Interviewer: The starting design is a 65-residue minibinder against a nuclear transport factor 2 family protein from Bacteroidota.

Target: MRTFPKLLFLTLIFGLVMYSCDKKSNSKEHTEEKIVEFDVNDAKSKIQQLTKRFTEAHISKDTSFLNNIFTEDARVLPPNSEIVTGRKAISQLNTDWVNYGIYEFKELTTSFYGNQDYLIDEGTYYLRYGEENTIDKGKYINIWKNVNGEWKLYSNIWNTNLPIESINLE

Starting binder: ELTDLERRREEFEALFKAELRRRYRGGEDSSEEEDEALLQRFLKNPRNRQLFERGFFDYYVFGKR

Modelled complex:
């Protein structure tokens, strides 16, 4: 439990009434609540660690971890398909991913931002999968949500770099 | 017998053959042998093979059950 509440920004502070010029009578009021700014760089490190576990879980077929890392109302937005909403539907998706066979999976952050409630990780991915060792590369946006002090994956959208060009017989 | 993955691949191949027939034969009637030959001709091109395999991944993982 934190002993210091978070105070965001400087726009409007109604605590000014708490300050008085009477310092001699303030001995019982020496305690100041310190404002702890959200440390986005620390959060980035935590999310990158979770991301490594997430990608490794696809390879190791750890569906227990994959199912739990999502929020209850999460959404997965795959290319060329309907949105998959909710942990139940996403759990089936996770099973299908691991049953297809994922052999390499990496996500590399290129931009990271947010606040103590939501973190956005934008980056590139590399995948190798299936009996034909198909390689896919693309880019993603992941939105992480703070759920009771725990970061969980709230939205996951990606698309491939493979061109949607004409199909050629030769 | 066939695994779920293998069964779904056969389903996807049938859908893909129908699209190739529509695109390259105007949807004209064809035998299974002709459809298979067209698919194999399509798959000789590595870019086409990648497109096919990614399409099957999407079908299996994200397609309706």
């Amino acid at each position: 439990m934190r002993t210091f509440p978070k105070l965001l920004f400087l726009t409007l502070i109604f605590g000014l009434v708490m300050y008085s010029c009477d310092k001699k009578s303030n001995s019982k009021e020496h305690t100041e609540e310190k404002i702890v700014e959200f440390d986005v760089n620390d959060a980035k490190s935590k999310i990158q660690q979770l991301t490594k576990r997430f990608t490794e879980a696809h390879i190791s077929k750890d569906t227990s971890f994959l199912n739990n890392i999502f929020t209850e109302d999460a959404r997965v937005l795959p290319p060329n398909s309907e949105i998959v909403t909710g942990r139940k539907a996403i759990s089936q998706l996770n099973t299908d991913w691991v049953n297809y066979g994922i052999y390499e999976f990496k996500e590399l952050t290129t931009s990271f931002y947010g606040n103590q409630d939501y973190l956005i990780d934008e980056g590139t991915y590399y995948l190798r999968y299936g009996e034909e060792n198909t390689i896919d590369k693309g880019k993603y946006i992941n939105i992480w949500k703070n759920v009771n002090g725990e970061w969980k994956l709230y939205s996951n959208i990606w698309n491939t770099n493979l061109p949607i060009e004409s199909i050629n017989l030769e | 017998e066939l695994t779920d993955l293998e069964r779904r691949r056969e389903e996807f191949e049938a859908l893909f053959k129908a699209e190739l027939r529509r695109r390259y034969r105007g949807g004209e009637d064809s035998s299974e042998e002709e459809d298979e030959a067209l698919l194999q001709r399509f798959l000789k091109n590595p870019r086409n093979r990648q497109l096919f395999e990614r399409g099957f991944f999407d079908y299996y993982v994200f397609g309706k059950r």

How does it sit?

Designer: Every structure and binding effect here is computed, not observed. On binder helix 3, Phe57, Val61 and Phe62 meet a hydrophobic patch around the target's Trp97. Helices 1 and 2 bring Tyr24 and Phe42 against Ile167 and Leu169 in the target's tail.

Interviewer: Binder Phe56 rests on target Tyr100. Does Phe56 to Ile tend to improve or spoil binding?

Designer: It seems to do neither in the predictions, so Phe56 stays. Isoleucine still meets Tyr100, suggesting this contact needs no ring.

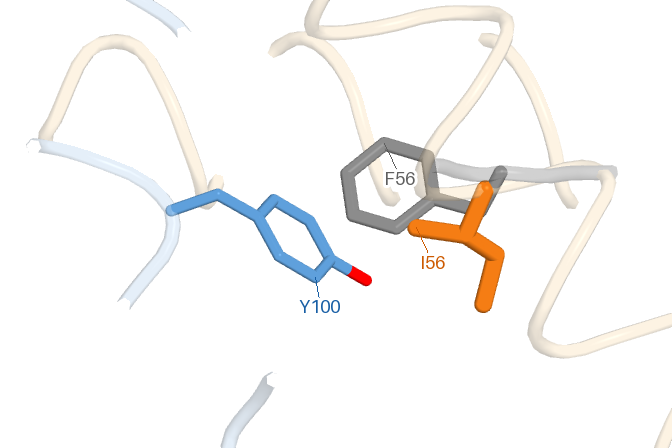
Phe56 to Ile beside target Tyr100, with the old side chain gray, the new one orange and target residues blue. In every panel, a dashed line is a polar contact in that particular model; some don't hold up in repeat predictions, and the text doesn't count them.

Interviewer: Binder Arg54 forms a salt bridge with target Asp136. Claim: the Arg54 to Glu variant binds better than the running best. Agree or disagree?

Designer: Disagree; it is predicted to bind worse, with no reliable placement. Glutamate probably turns attraction to Asp136 into repulsion.

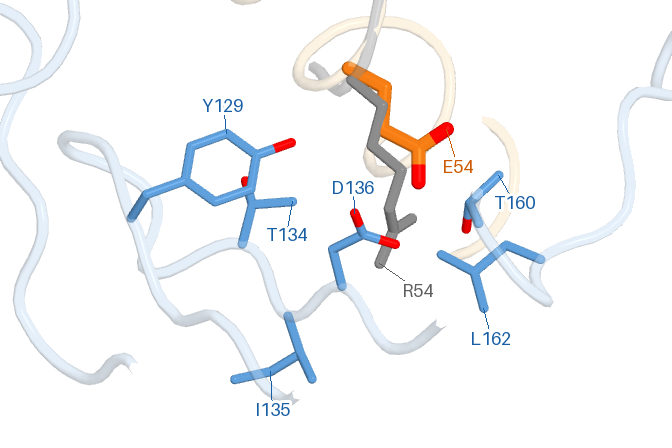
Arg54 to Glu near target Thr134, Asp136 and Leu162.

Interviewer: Binder Glu53 touches target Thr134 and the similarly charged Glu132. Would Glu53 to Lys disrupt binding?

Designer: Yes, predicted binding suffers, and the pose is uncertain. The starting contacts don't explain this, since lysine should relieve the repulsion.

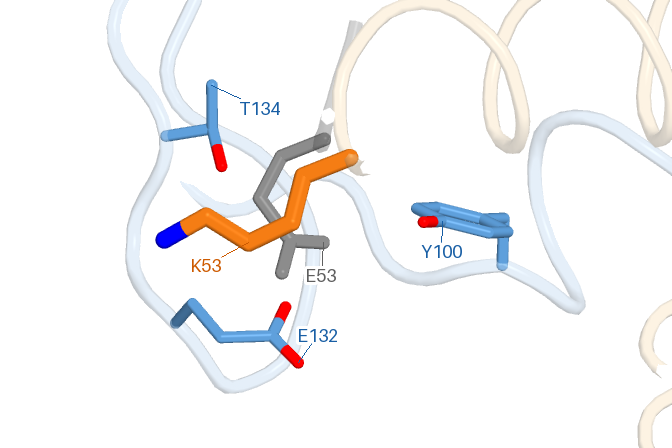
Glu53 to Lys near target Tyr100, Glu132 and Thr134.

Interviewer: At those same positions, facing target Glu132, Asp136 and Tyr100, does combining Glu53 to Pro, Arg54 to Lys and Phe56 to Pro strengthen binding?

Designer: No, modelled binding gets far weaker, without a dependable pose. Prolines may break helix 3, though no substitution is isolated.

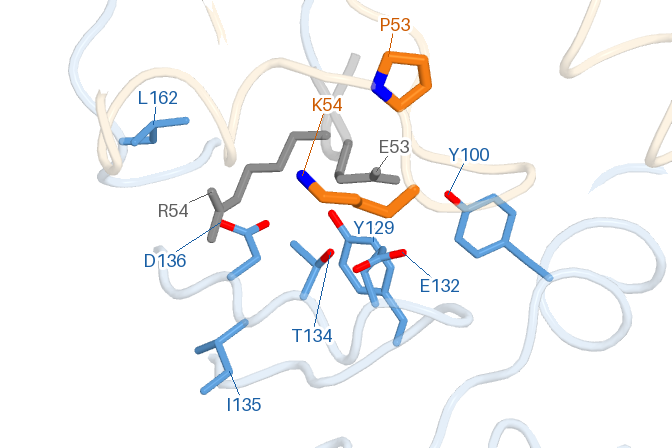
Arg54 to Lys and Glu53 to Pro, overlaid on the earlier pose near target Glu132 and Asp136.

Interviewer: Binder Phe57 nestles among target Trp97, Tyr100 and Tyr129. Does Phe57 to Ile push affinity up or down?

Designer: Down, in the prediction, and the placement becomes unclear. A smaller, branched side chain probably fills this aromatic pocket poorly.

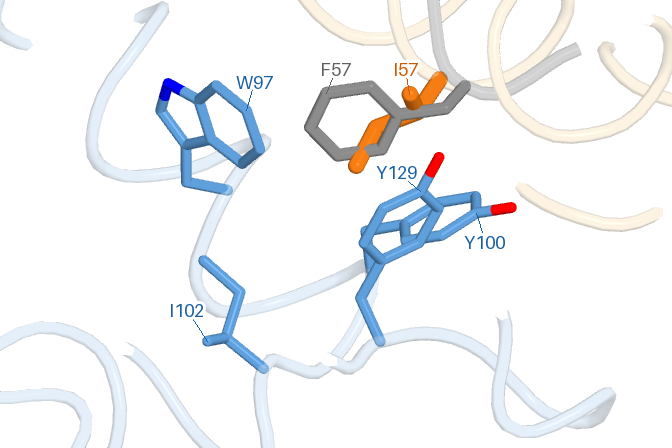
Phe57 to Ile among target Trp97, Tyr100 and Tyr129.

Interviewer: Binder Arg47 grazes target Pro163 and Glu165. Does Arg47 to Lys give better affinity than the running best has?

Designer: Yes, far better predicted affinity, making this the running best. Lysine holds no steady contact, so its own contacts don't explain the gain. Elsewhere, binder Arg49 gains a salt bridge to target Glu132, and binder Leu20 reaches target Ile167, which may contribute.

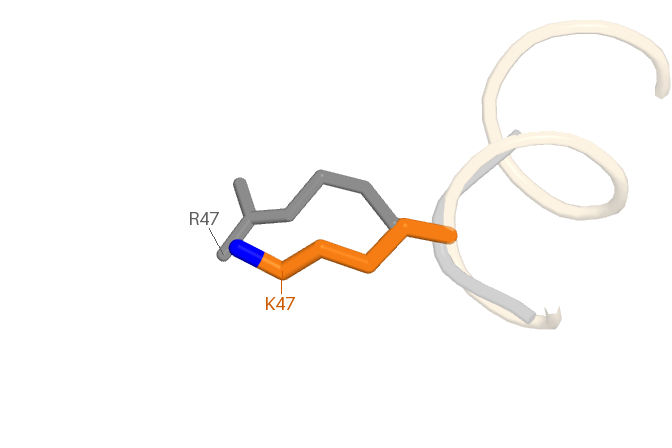
Arg47 to Lys, with the old binder overlaid on the new pose.

Interviewer: Binder Phe62 sits against target Pro78, Leu93, Trp97 and Trp158. Does Phe62 to Trp improve or spoil binding?

Designer: It is predicted to spoil it badly, leaving no convincing pose. The pocket may be too tight for the larger ring.

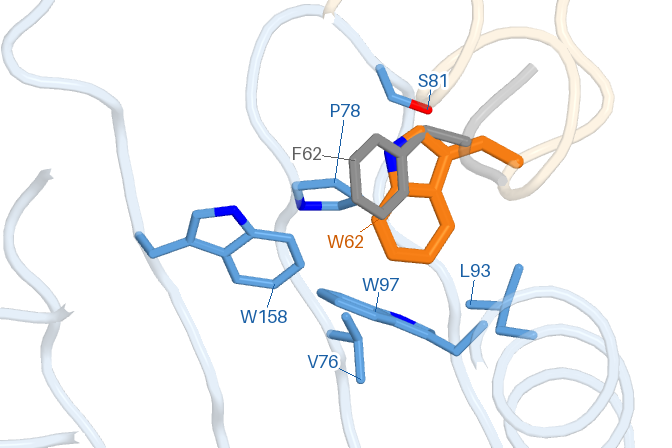
Phe62 to Trp among target Pro78, Leu93, Trp97 and Trp158.

Interviewer: Binder Arg49 and Gln50 engage target Glu132, while binder Tyr60 lies on target Asp96 and Tyr100. Claim: Arg49 to His, Gln50 to His and Tyr60 to Val together beat the running best. Agree?

Designer: Disagree; computed binding is far worse, and the pose is unresolved. Losing the salt bridge or the aromatic packing could be responsible.

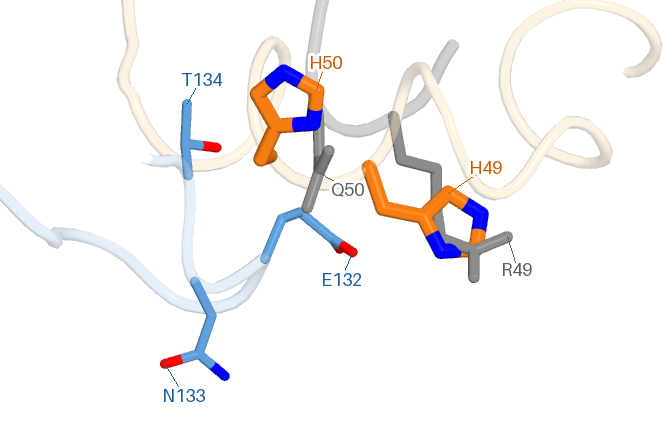
Gln50 to His and Arg49 to His, overlaid on the earlier pose near target Glu132 and Thr134.

Interviewer: Binder Tyr24 touches target Ile167 and Leu169 and hydrogen-bonds to the tail's backbone. Would Tyr24 to Leu disrupt binding?

Designer: No, predicted binding looks undisturbed, though the substitution isn't kept. Leucine preserves the packing, so those hydrogen bonds seem dispensable.

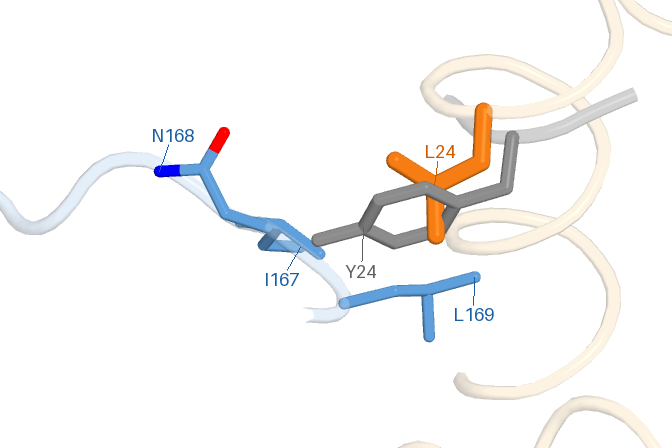
Tyr24 to Leu beside target Ile167, Asn168 and Leu169.

Interviewer: Binder Glu53 now hydrogen-bonds to target Thr134 and the backbone of Glu131 and Glu132. Does Glu53 to Arg strengthen binding?

Designer: No, expected binding is far weaker, with no trustworthy placement. This loop probably wants a hydrogen-bond acceptor, which would also explain the lysine result.

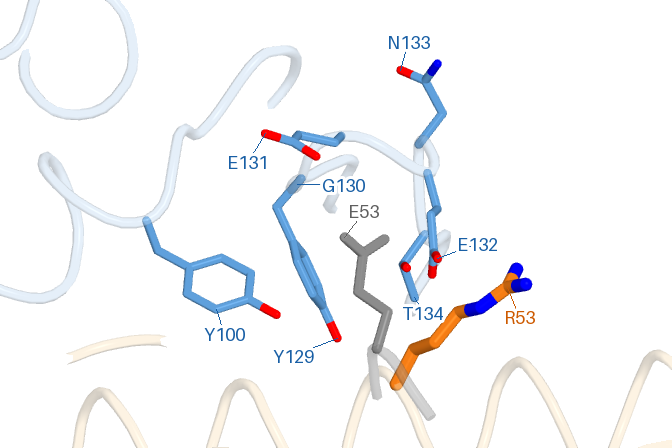
Glu53 to Arg near target Glu131, Glu132 and Thr134.

Interviewer: Binder Asn45, in a loop, only brushes target Glu170. Does Asn45 to Asp push affinity up or down?

Designer: Neither direction, the prediction suggests, so Asn45 remains. Aspartate makes no lasting contact, and there was probably little to lose.

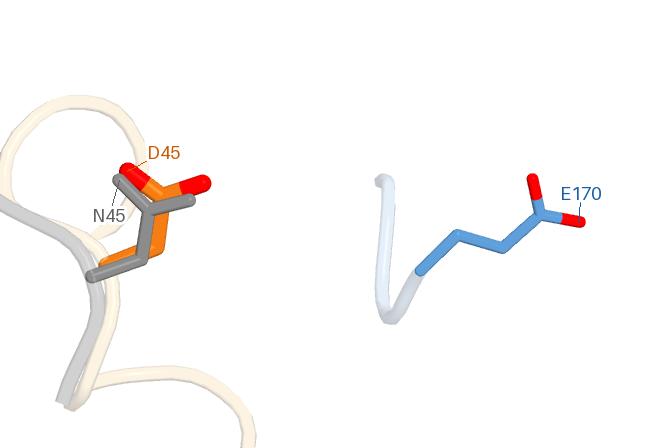
Asn45 to Asp beside target Glu170.

Interviewer: Binder Asp58, on helix 3, has no stable target contact. Does Asp58 to His give better affinity?

Designer: Yes, better computed affinity, and it joins Lys47 in the running best. Histidine hydrogen-bonds to the backbone of target Pro79 and leans on Asn80, apparently extending the interface.

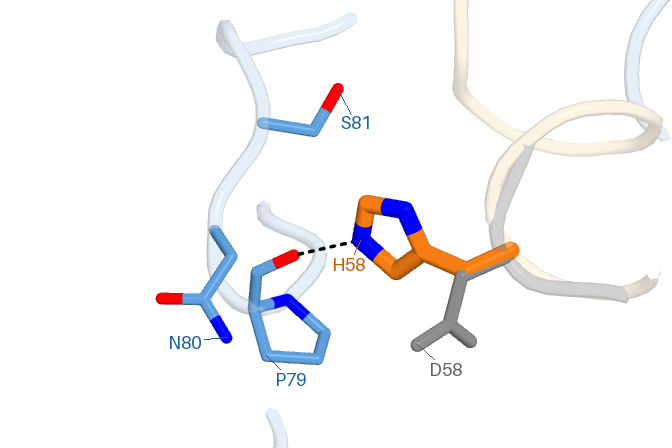
Asp58 to His near target Pro79, Asn80 and Ser81.

Interviewer: Binder Phe42 holds the target's tail, Phe57 fills its aromatic pocket, and Tyr60 covers its Asp96 and Tyr100. Do Phe42 to Gln, Phe57 to Val and Tyr60 to Glu together improve or spoil binding?

Designer: They spoil predicted binding severely. Glutamine shifts toward target Glu170, valine loses target Tyr100 and Ile102, and glutamate merely skims target Thr160. Lost aromatic packing is a plausible shared cause.

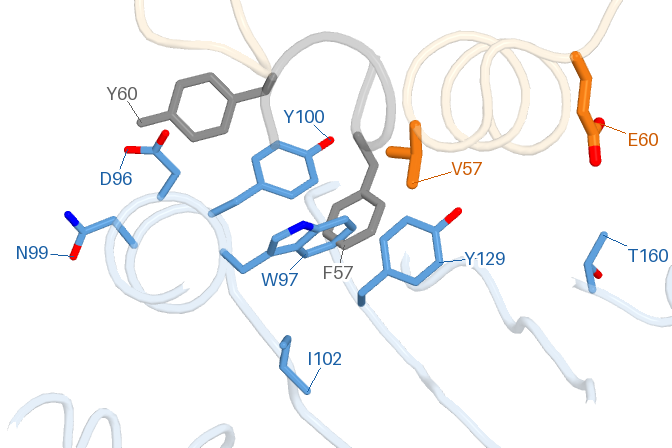
Phe57 to Val and Tyr60 to Glu near target Asp96, Trp97 and Tyr100.

Interviewer: Binder Arg23 lightly contacts target Ser166 and Ile167, binder Tyr24 grips the tail, and binder Gln50 meets target Glu132 and Thr134. Claim: Arg23 to Glu, Tyr24 to Phe and Gln50 to His make a better binder. Agree?

Designer: Agree, it is predicted to bind better, and all three enter the running best. Glutamate lies against Ile167, phenylalanine keeps the tail packing without hydrogen bonds, and histidine hydrogen-bonds to Thr134. None can take the credit alone.

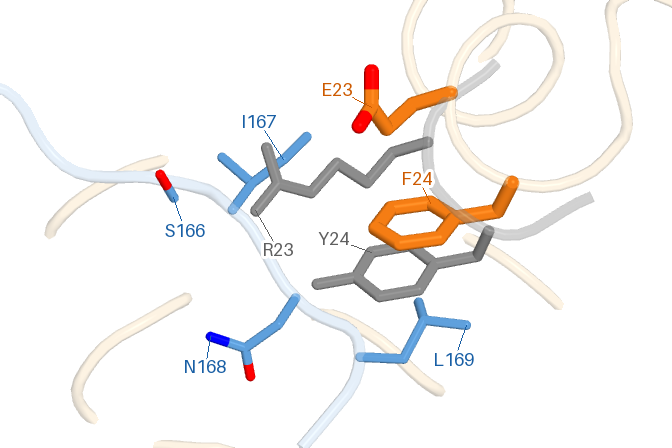
Tyr24 to Phe and Arg23 to Glu near target Ser166, Ile167 and Leu169.

Interviewer: Binder Lys47 now forms a salt bridge with target Glu165. Would Lys47 to Leu disrupt binding?

Designer: Yes, modelled binding is heavily disrupted. Leucine hardly reaches Glu165, and the lost bridge probably matters. Charge cannot be everything, though, since arginine also fares far worse than lysine.

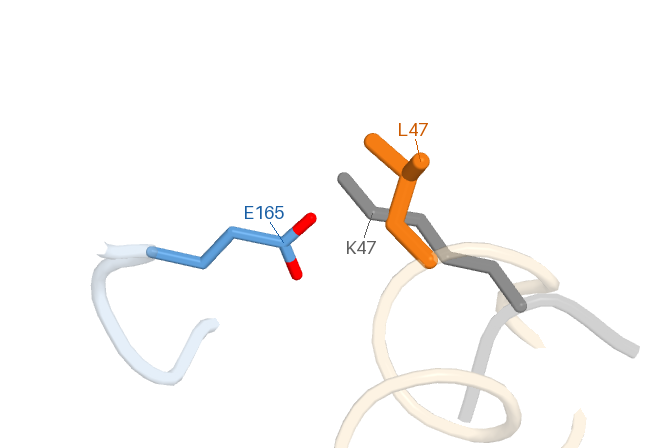
Lys47 to Leu beside target Glu165.

Interviewer: Binder Phe24 and Arg41 touch target Leu169, while binder Glu53 bonds to the loop around target Glu132. Do Phe24 to Gln, Arg41 to Val and Glu53 to Gln together strengthen binding?

Designer: No, predicted binding gets much weaker, and no clear pose emerges. Tail packing and loop hydrogen bonds may both suffer.

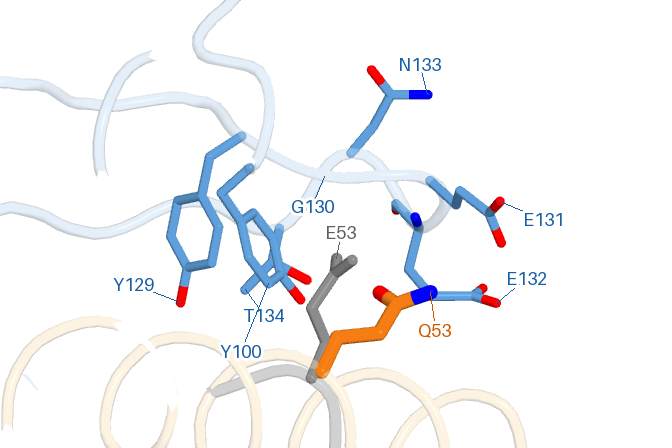
Glu53 to Gln, overlaid on the earlier pose near target Tyr100, Glu132 and Thr134.

Interviewer: Binder Phe24 spans target Ile167 to Leu169, and binder Phe56 and Tyr60 share target Tyr100. Do Phe24 to His, Phe56 to Ile and Tyr60 to Trp together push affinity up or down?

Designer: Sharply down, as computed. Histidine retains only Leu169, isoleucine and tryptophan keep Tyr100, and tryptophan hydrogen-bonds to the backbone of target Asp96 but loses Asn99. Since Phe56 to Ile alone looks neutral, suspicion falls on the other two.

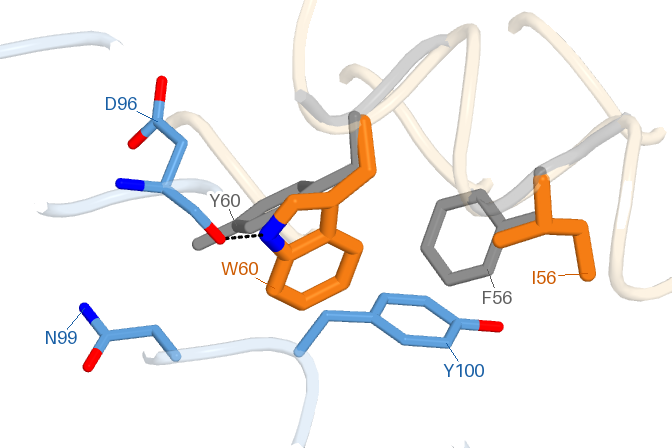
Tyr60 to Trp and Phe56 to Ile near target Asp96, Asn99 and Tyr100.

Interviewer: Which design is best overall?

Designer: The one carrying Arg23 to Glu, Tyr24 to Phe, Arg47 to Lys, Gln50 to His and Asp58 to His. Its predicted binding is far better than the start's, with a confidently modelled interface.

Final binder: ELTDLERRREEFEALFKAELRREFRGGEDSSEEEDEALLQRFLKNPKNRHLFERGFFHYYVFGKR

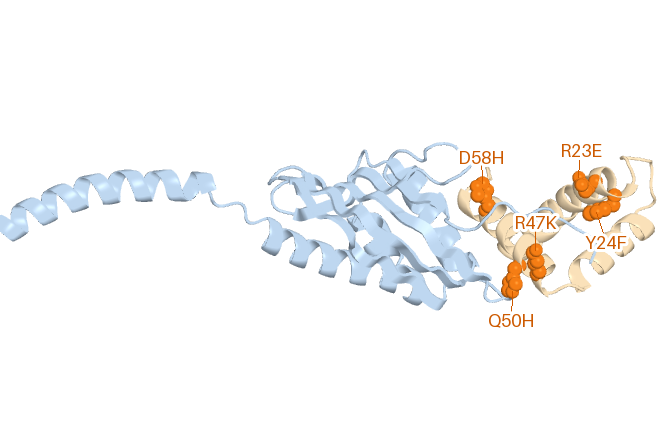
The final complex, with the target pale blue, the binder pale orange and side chains that differ from the start as orange spheres.

Interviewer: What does this target want from a binder?

Designer: The predictions favor phenylalanines at binder positions 57 and 62 around target Trp97, and hydrophobic side chains at 24 and 42 against the target's tail. They also favor keeping Tyr60, although positions 42 and 60 change only in combinations.

Among polar contacts, they favor binder Glu53 accepting hydrogen bonds from the target's loop, Lys47 near the target's Glu165, Arg54 by its Thr134, and His58 against its Pro79 and Asn80. They argue against reversing the charge at 53 or 54, putting leucine at 47, shrinking 57, enlarging 62 and, probably, placing proline within helix 3.